User: The target is a DUF1905 domain-containing protein from the Parcubacteria group, possibly just one domain of it, and the binder is a nanobody.

Target sequence: MKHFKVTGTIKVFQMEAAWFYIDVPLIKVPKTERRGWGSVPIMATVGKTTWRTSIFPMKKDYYFIPLKKSVRKKEDMFEGDIITISYSVAQ

Starting nanobody: QVQLQESGGGLVQAGGSLRLSCAASGSILSRSIVGWYRQAPGKQRELVAVIAMLSTRYADSVKGRFTISRDNAKNTVYLQMDSLRPEDTAVYYCNALDVQYNDEEYWGQGTQVTVSS

Co-folded model of the target and the binder:
């Protein structure tokens, strides 16, 4: 099973709800068959927390991993923090 | 429990337009990846359009004719359907994946769209 890593800054896009995320450069997106709208399901790990999510397309060919509230709370993560996420393609 | 509610379906002549709405309580749609799916009689459910943070994607069969949009103030997602064809006849479903809170997926009950020739 291939393992991937991305290091980046936690960003926030403010809508009515805040979206916390980290950018994933195209070279770090697993080259597998995409789901119908282009996301890649993954098992992600940051610090000691592992969760299921996806790499989702953003505007044009930018991708991101969303950082849900429970993960941010467990790992004490905030906007502007530099983090590393390791991940593998999930079934 | 969160419920998605579609509305705006109906009967329309070919070449006409409809706007579907998907509504939910609270701010769930503004923090979700939201998709419109459709299922015609005897066919598999297929993705029509999806909207995420800033990204939209469309099935090839609807590009240039359908537009998905989000109104965060109303906690509503729309599907504007223009230049409708009889082949667009289907039950249209709203789907939301709450990626910021609980990773829960929600479906609406569907709204019928019928396009007469």

How does this design sit on the target?

Reply: All structures and binding effects here are computed rather than measured. Numbering is sequential along each chain, with no antibody scheme.

The nanobody covers a strand surface rich in aromatic residues. Its I33 in CDR1 rests on target W19, W37 and F56, while M53 in CDR2 lies among target F13, W19, Y21, M58 and F64. In CDR3, V99 meets target W19, F56 and P66, Q100 hydrogen bonds to the target backbone, and Y101 and D103 reach target K69 and K68. Each variant is compared with its parent, the best design up to that point.

User: Does R57→T in CDR2 strengthen or weaken the complex?

Reply: Neither, by prediction. The arginine lies against target W37 and P57, and threonine keeps only W37. The contact with P57 seems to add little. The starting design remains the parent.

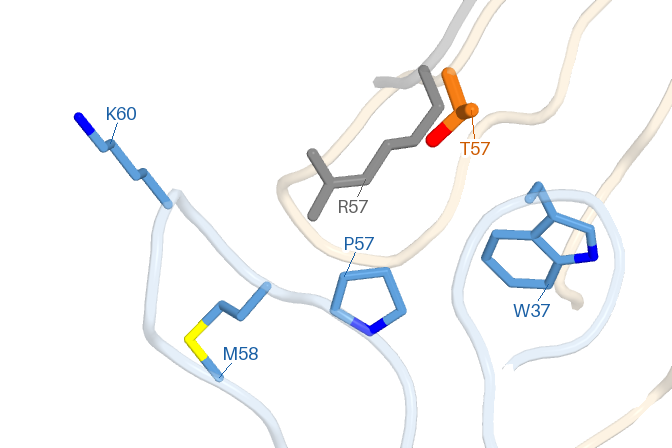
R57→T near target W37, P57, M58 and K60, with the old side chain gray, the new one orange and target residues blue. The close-ups each come from a single predicted structure, whose polar contacts are dashed; the text counts only contacts that most of the models share.

User: Would the nanobody bind better or worse after A52→Y in CDR2?

Reply: Better, the model predicts. Alanine only grazes target W19. Tyrosine reaches target W19, W37, P57 and F64 and hydrogen bonds to the P57 backbone, while binder S55 gains a hydrogen bond to the backbone of target M58. The ring probably fills hydrophobic space that alanine leaves open. This variant becomes the parent.

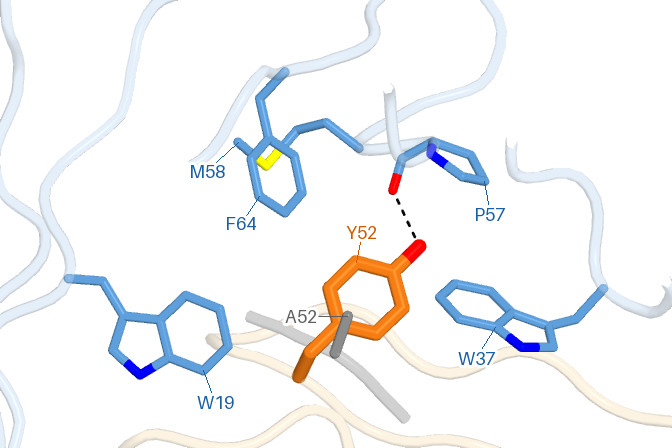
A52→Y among target W19, W37, P57, M58 and F64.

User: Is the R31→S variant a weaker or stronger partner?

Reply: Apparently neither, as modelled. In the parent this CDR1 arginine just brushes target A17 and W19, and serine does the same. Some contacts shift elsewhere, but the long, charged side chain seems dispensable. The mutation is not kept.

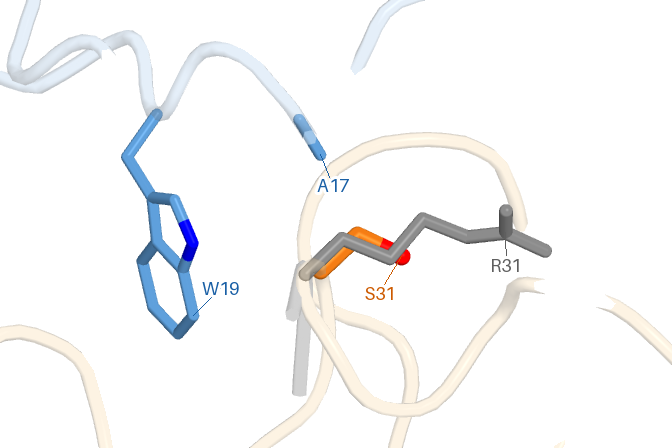
R31→S beside target A17 and W19.

User: I claim that Y101→E with D103→G makes a better binder than the parent. Agree or disagree?

Reply: Agree, it is predicted to bind better. In CDR3, Y101 leans on target K69, and glutamate turns that contact into a salt bridge. Glycine gives up the salt bridge from D103 to target K68. Binder Q100 also gains contact with target F20 and a hydrogen bond to target R72. The new charge pair or a more flexible loop could be responsible, and the two cannot be separated. Both mutations carry forward.

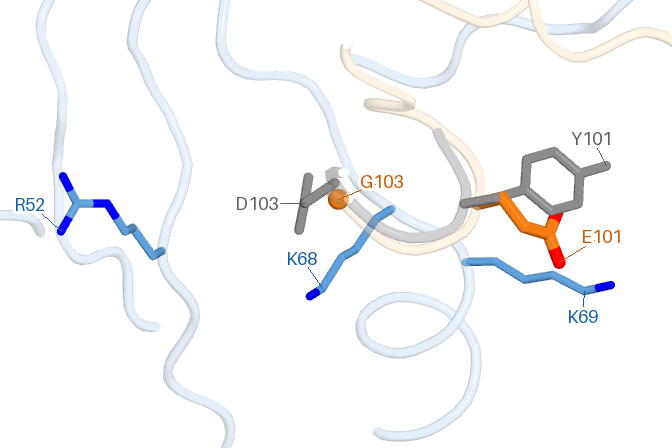
Y101→E and D103→G with target R52, K68 and K69.

User: True or false: M53→G, L97→Y and N102→S together would boost affinity.

Reply: False; predicted affinity goes down. Glycine strips away the methionine that nestles among target F13, W19, Y21, M58 and F64. In CDR3, Y97 meets target F56 more fully than leucine does, and position 102 stays marginal to target K68, but binder E101 loses its salt bridge. Emptying the methionine's hydrophobic site is the likeliest cost, though it is not tested alone. The parent stands.

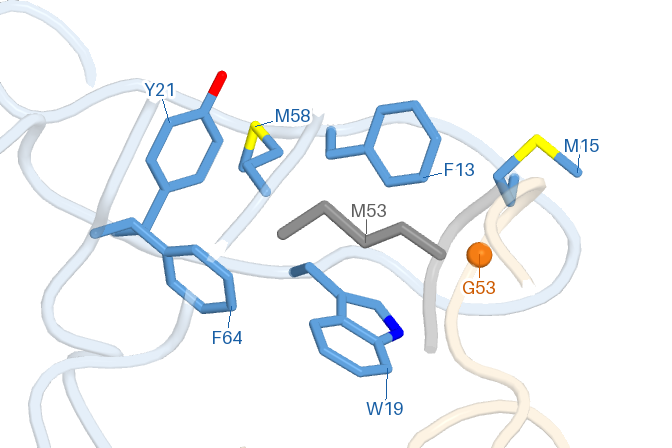
M53→G with target F13, M15, W19, Y21, M58 and F64.

User: Does I33→N strengthen or weaken the complex?

Reply: It weakens the modelled complex. Isoleucine sits against target W19 and F56, and asparagine holds only F56. Binder Y52 also shifts toward target F56 and the W37 backbone, losing W19, F64 and its hydrogen bond to P57. A polar amide is probably a poor match for these aromatic rings, so I33 stays.

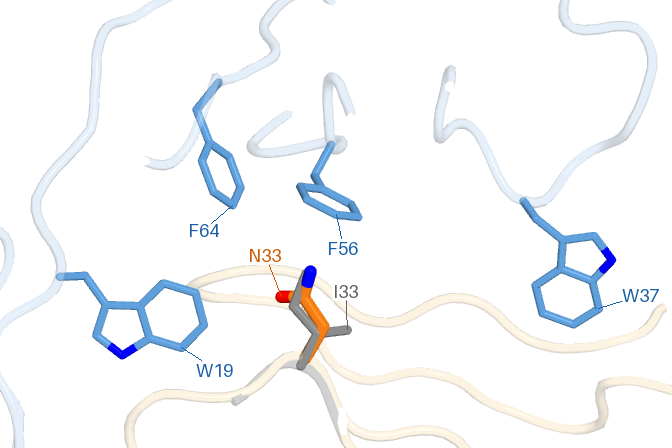
I33→N amid target W19, W37, F56 and F64.

User: Would binding be better or worse after S32→Y and Y52→N?

Reply: Far worse, according to the prediction. Binder position 32 in CDR1 hardly meets target W19 with either side chain. N52 keeps W19 and the hydrogen bond to the target P57 backbone, but no longer rests against W37, P57 or F64. A polar group may be unwelcome in this hydrophobic patch, although the bulky Y32 could also disturb its loop. Neither is kept.

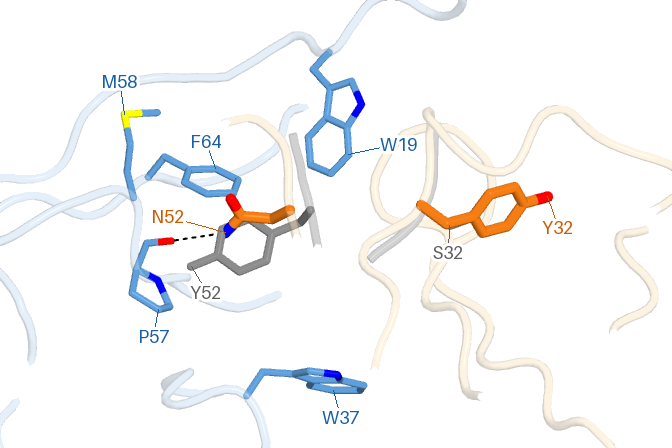
Y52→N and S32→Y with target W19, W37, P57, M58 and F64.

User: Is the I33→P variant a weaker or stronger partner?

Reply: Much weaker, it appears from the model. Proline touches target W19 and F56 just as isoleucine does, so the contacts do not explain the drop. It restricts the backbone and has no amide hydrogen, which may strain the end of CDR1. The parent is unchanged.

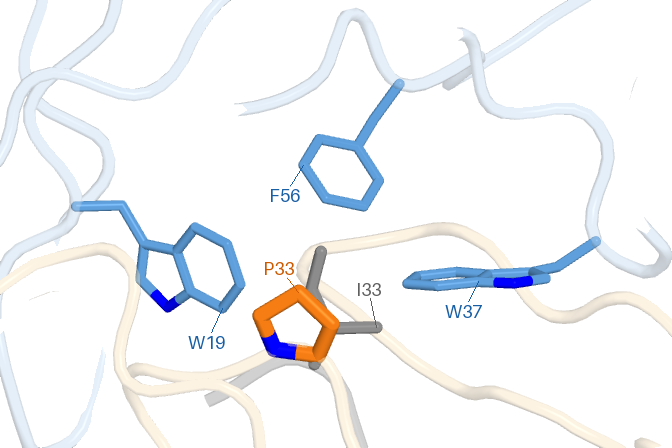
I33→P beside target W19, W37 and F56.

User: My claim is that S30→D with Y52→F improves on the parent. Do you agree?

Reply: I disagree; it is predicted to bind far worse. In the parent, S30 in CDR1 touches target E16 and makes a backbone hydrogen bond to W19, while Y52 bonds to the target P57 backbone. The variant cannot be placed reliably on the target, so its contacts are unknown. Aspartate might be repelled by E16, and phenylalanine lacks tyrosine's hydroxyl, but neither explanation is isolated. Both mutations are dropped.

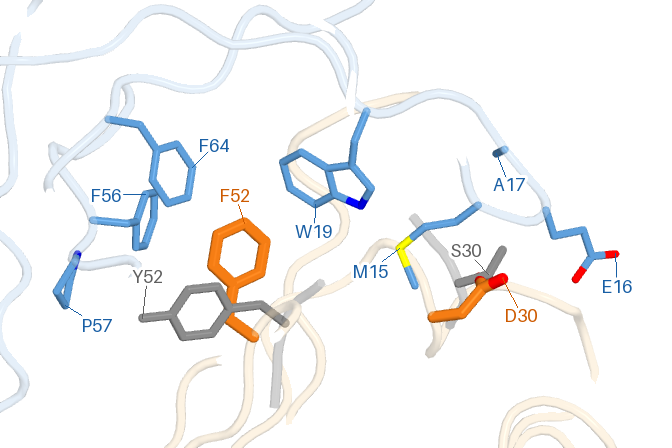
Y52→F and S30→D with target M15, E16, A17, W19, F56, P57 and F64.

User: True or false: I33→L would raise affinity.

Reply: False; computed affinity falls. Leucine is just as hydrophobic and still meets target W19 and F56, so the contacts offer no explanation. It branches one carbon farther from the backbone, which may fit less well. Isoleucine remains.

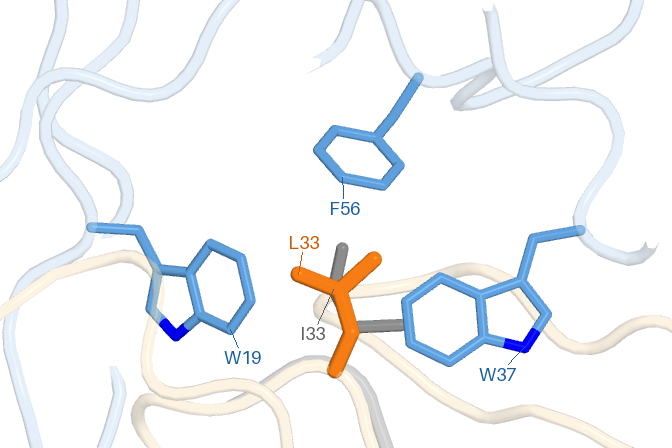
I33→L next to target W19, W37 and F56.

User: Do I28→V, Y52→V and L54→R together strengthen or weaken the complex?

Reply: They strengthen it, by prediction. Position 28 in CDR1 has no stable contact before or after. V52 keeps only target F64 from tyrosine's partners and loses the hydrogen bond, while R54 lies against target F13 as leucine does. Elsewhere, binder S55 settles against target M58, and framework R70 against target M15.

A compact hydrophobic residue at 52 may let CDR2 seat differently, and arginine's positive charge can suit an aromatic ring. No one mutation can take the credit, but the tyrosine is evidently not essential. All three enter the parent.

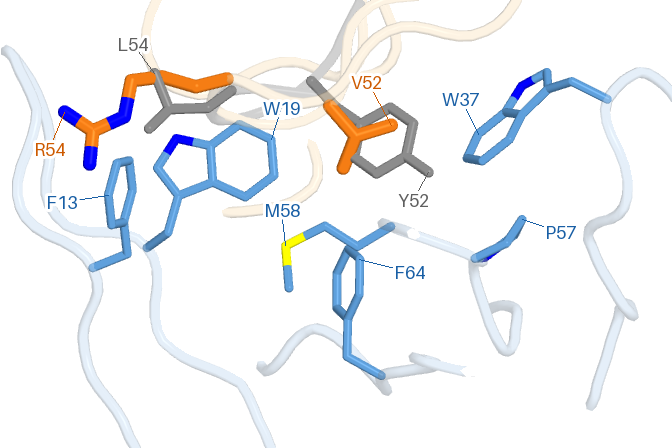
Y52→V and L54→R with target F13, W19, W37, P57, M58 and F64.

User: Would the nanobody bind better or worse with S55→V, E101→P and N102→D?

Reply: Far worse is the prediction, and the model finds no dependable placement for it. In the parent, S55 touches target M58 and hydrogen bonds to its backbone, E101 pairs with target K69, and N102 skims target K68. Valine has no hydroxyl, and proline removes a charge while stiffening CDR3. Any of the mutations could contribute, and none is retained.

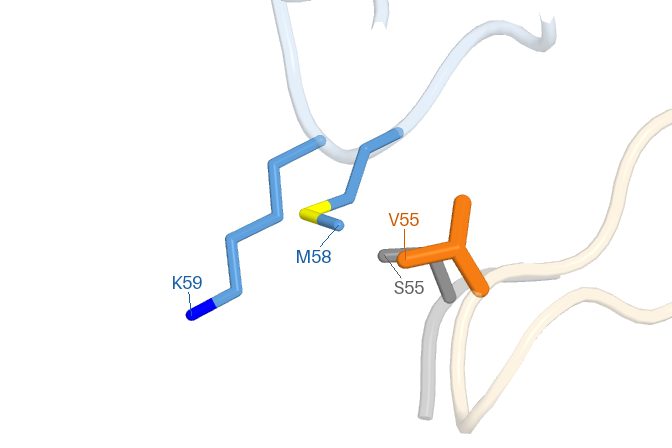
S55→V near target M58 and K59.

User: Is the variant with I33→V and G103→T a weaker or stronger partner?

Reply: Weaker, as computed. Valine keeps the contacts that I33 has in this parent, with target W19, W37 and F56. T103 only brushes target R52 and K68, and binder Q100 loses its side-on contact with target F20. Valine may fill its site less completely, or threonine may limit the flexibility glycine gives CDR3. The parent stays.

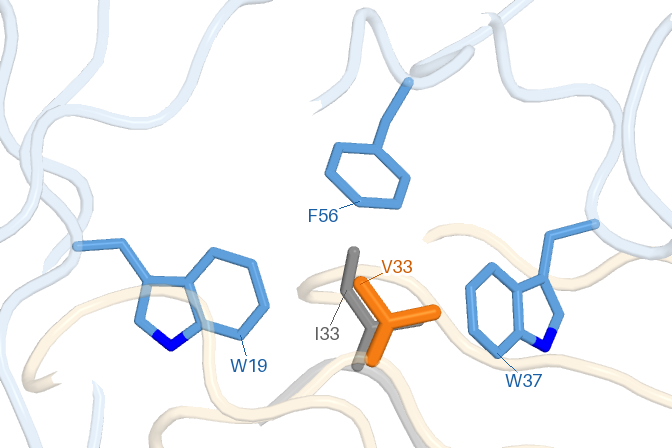
I33→V against target W19, W37 and F56.

User: Suppose I claim that E101→D with N102→Q beats the parent. Agree or disagree?

Reply: Disagree; the predicted binding is worse. Aspartate keeps the negative charge but loses the salt bridge, and only grazes target K68, K69 and S70. Position 102 remains at the fringe of K68. The shorter acid probably cannot reach K69 as well, though Q102 may contribute. Neither carries forward.

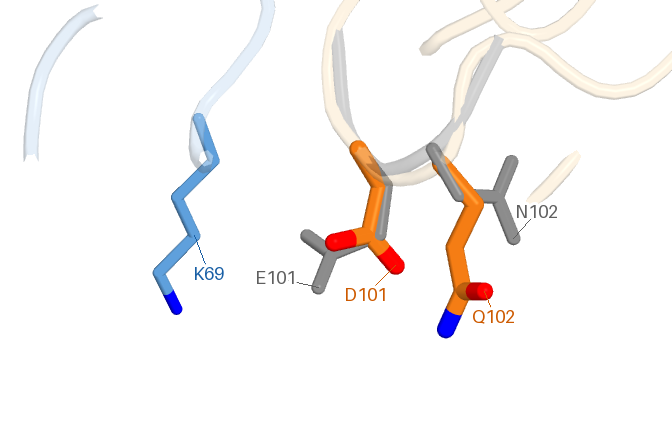
E101→D and N102→Q near target K69.

User: True or false: R57→M would boost affinity.

Reply: True, predicted affinity goes up. Here the arginine touches target W37 and P57 and hydrogen bonds to the W37 backbone. Methionine gives up that bond and P57, but keeps W37 and adds target M58. A long, uncharged side chain seems to suit this hydrophobic pair, which would fit the earlier lack of gain from short threonine. M57 joins the parent.

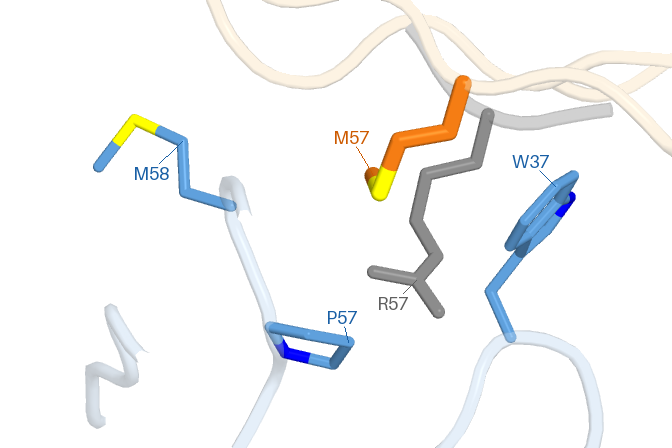
R57→M with target W37, P57 and M58.

User: Does Y58→N in the nanobody's CDR2 strengthen or weaken the complex?

Reply: It does neither in the model. Tyrosine has no consistent target contact, and asparagine only skims target W37. Binder M57 loses target M58 and binder Q100 loses its bond to target R72, without a clear cost. The position looks peripheral, and the parent keeps Y58.

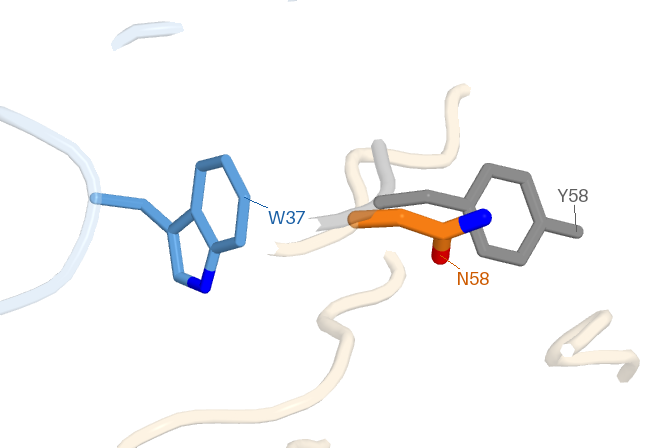
Y58→N near target W37.

User: On the current parent, would binding be better or worse after I33→N?

Reply: Far worse, the model suggests. Isoleucine's firm contact with target W19 and F56 gives way to glancing contact with W19, W37 and F56, and binder R70 loses target M15. Perhaps position 33 matters even more without the large tyrosine at binder position 52. I33 is retained.

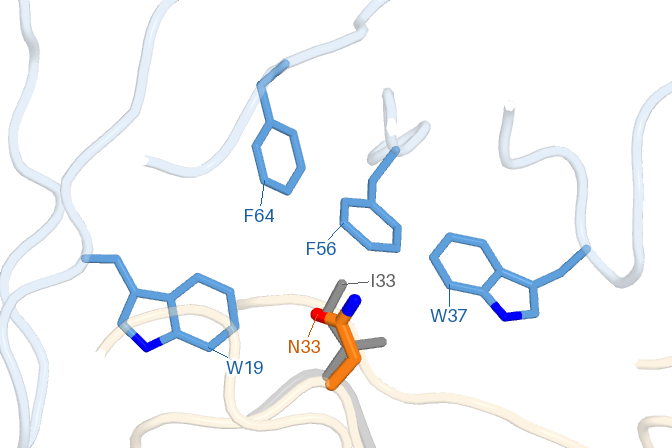
I33→N with target W19, W37, F56 and F64.

User: And is I33→L on this parent a weaker or stronger partner?

Reply: Weaker, by prediction. Leucine keeps target W19 and F56 and even adds W37. Binder V52 gains target W19, while framework N72 loses target E16. Touching more residues need not mean fitting better, and isoleucine's shape again seems preferred. The parent is unchanged.

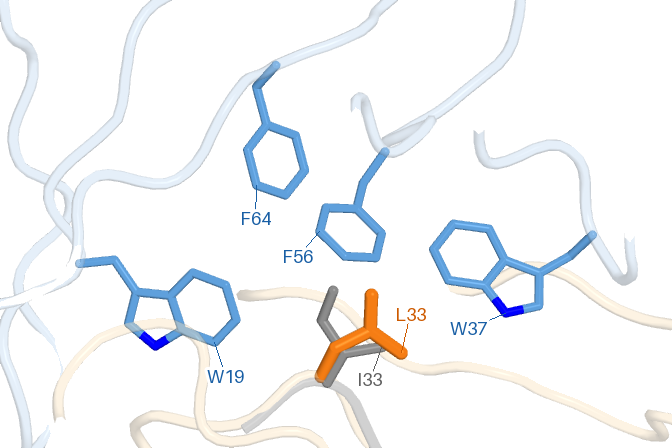
I33→L among target W19, W37, F56 and F64.

User: I claim that S32→T with S55→F gives a better binder. Agree or disagree?

Reply: Disagree; it is expected to bind worse. Position 32 stays marginal to target W19. F55 keeps target M58 and adds K59, but binder M57 loses M58 and binder Q100 loses its bond to target R72. Those same losses carry no clear cost with Y58→N, so the contacts leave the cause open. The ring may crowd CDR2, or T32 may disturb CDR1. Neither is kept.

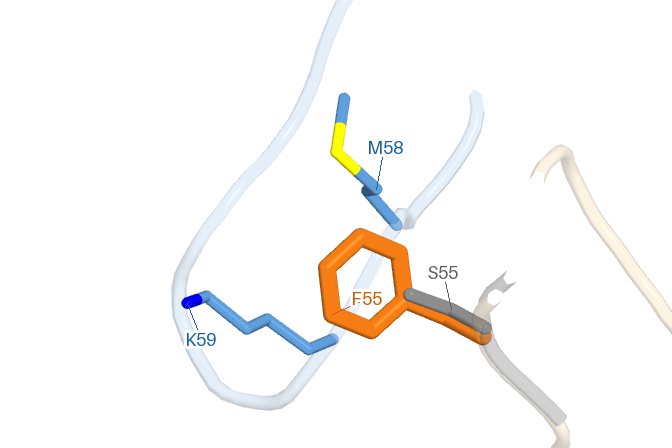
S55→F beside target M58 and K59.

User: Which design comes out best overall?

Reply: The parent formed by R57→M. Relative to the start it carries I28→V, A52→V, L54→R, R57→M, Y101→E and D103→G. It is predicted to bind far better than the starting design, with a confidently modelled interface.

Final nanobody: QVQLQESGGGLVQAGGSLRLSCAASGSVLSRSIVGWYRQAPGKQRELVAVIVMRSTMYADSVKGRFTISRDNAKNTVYLQMDSLRPEDTAVYYCNALDVQENGEEYWGQGTQVTVSS

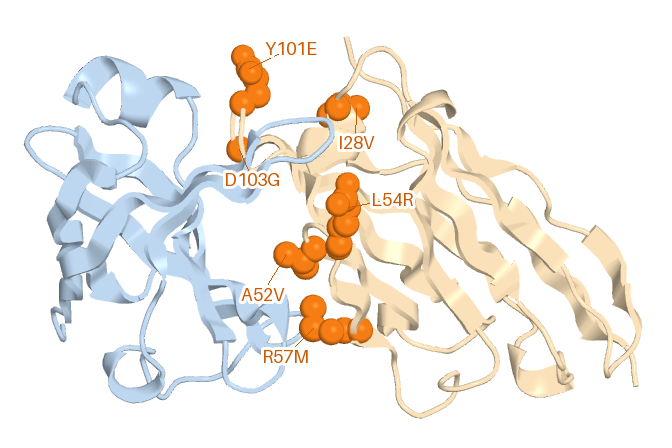
The whole final complex, with the target pale blue, the binder pale orange and side chains that differ from the start as orange spheres.

User: So what does this target want from a binder?

Reply: The predictions favor well-fitted hydrophobic side chains over its aromatic surface. The clearest preference is isoleucine at binder position 33, against target W19 and F56. In CDR2 they favor methionine at 57, across target W37 and M58, and a residue at 52 that reaches target F64, either tyrosine or, alongside V28 and R54, valine. M53 appears to anchor the patch around target F13, W19 and Y21, though it is only changed in combination.

In CDR3, V99 covers target W19, F56 and P66, and Q100 hydrogen bonds to target F20, K69 and R72, but neither is varied. Glutamate at 101 with glycine at 103 is favored near the target's lysines, although the salt bridge to K69 is not among the final model's listed contacts. Binder positions 31 and 58 tolerate the small polar replacements tried.

The predictions argue against asparagine, proline and even leucine at 33. Less certainly, because these come with other mutations, they argue against valine at 33, aspartate at 30, larger residues at 32, asparagine or phenylalanine at 52, glycine at 53, valine or phenylalanine in place of S55, and aspartate or proline at 101.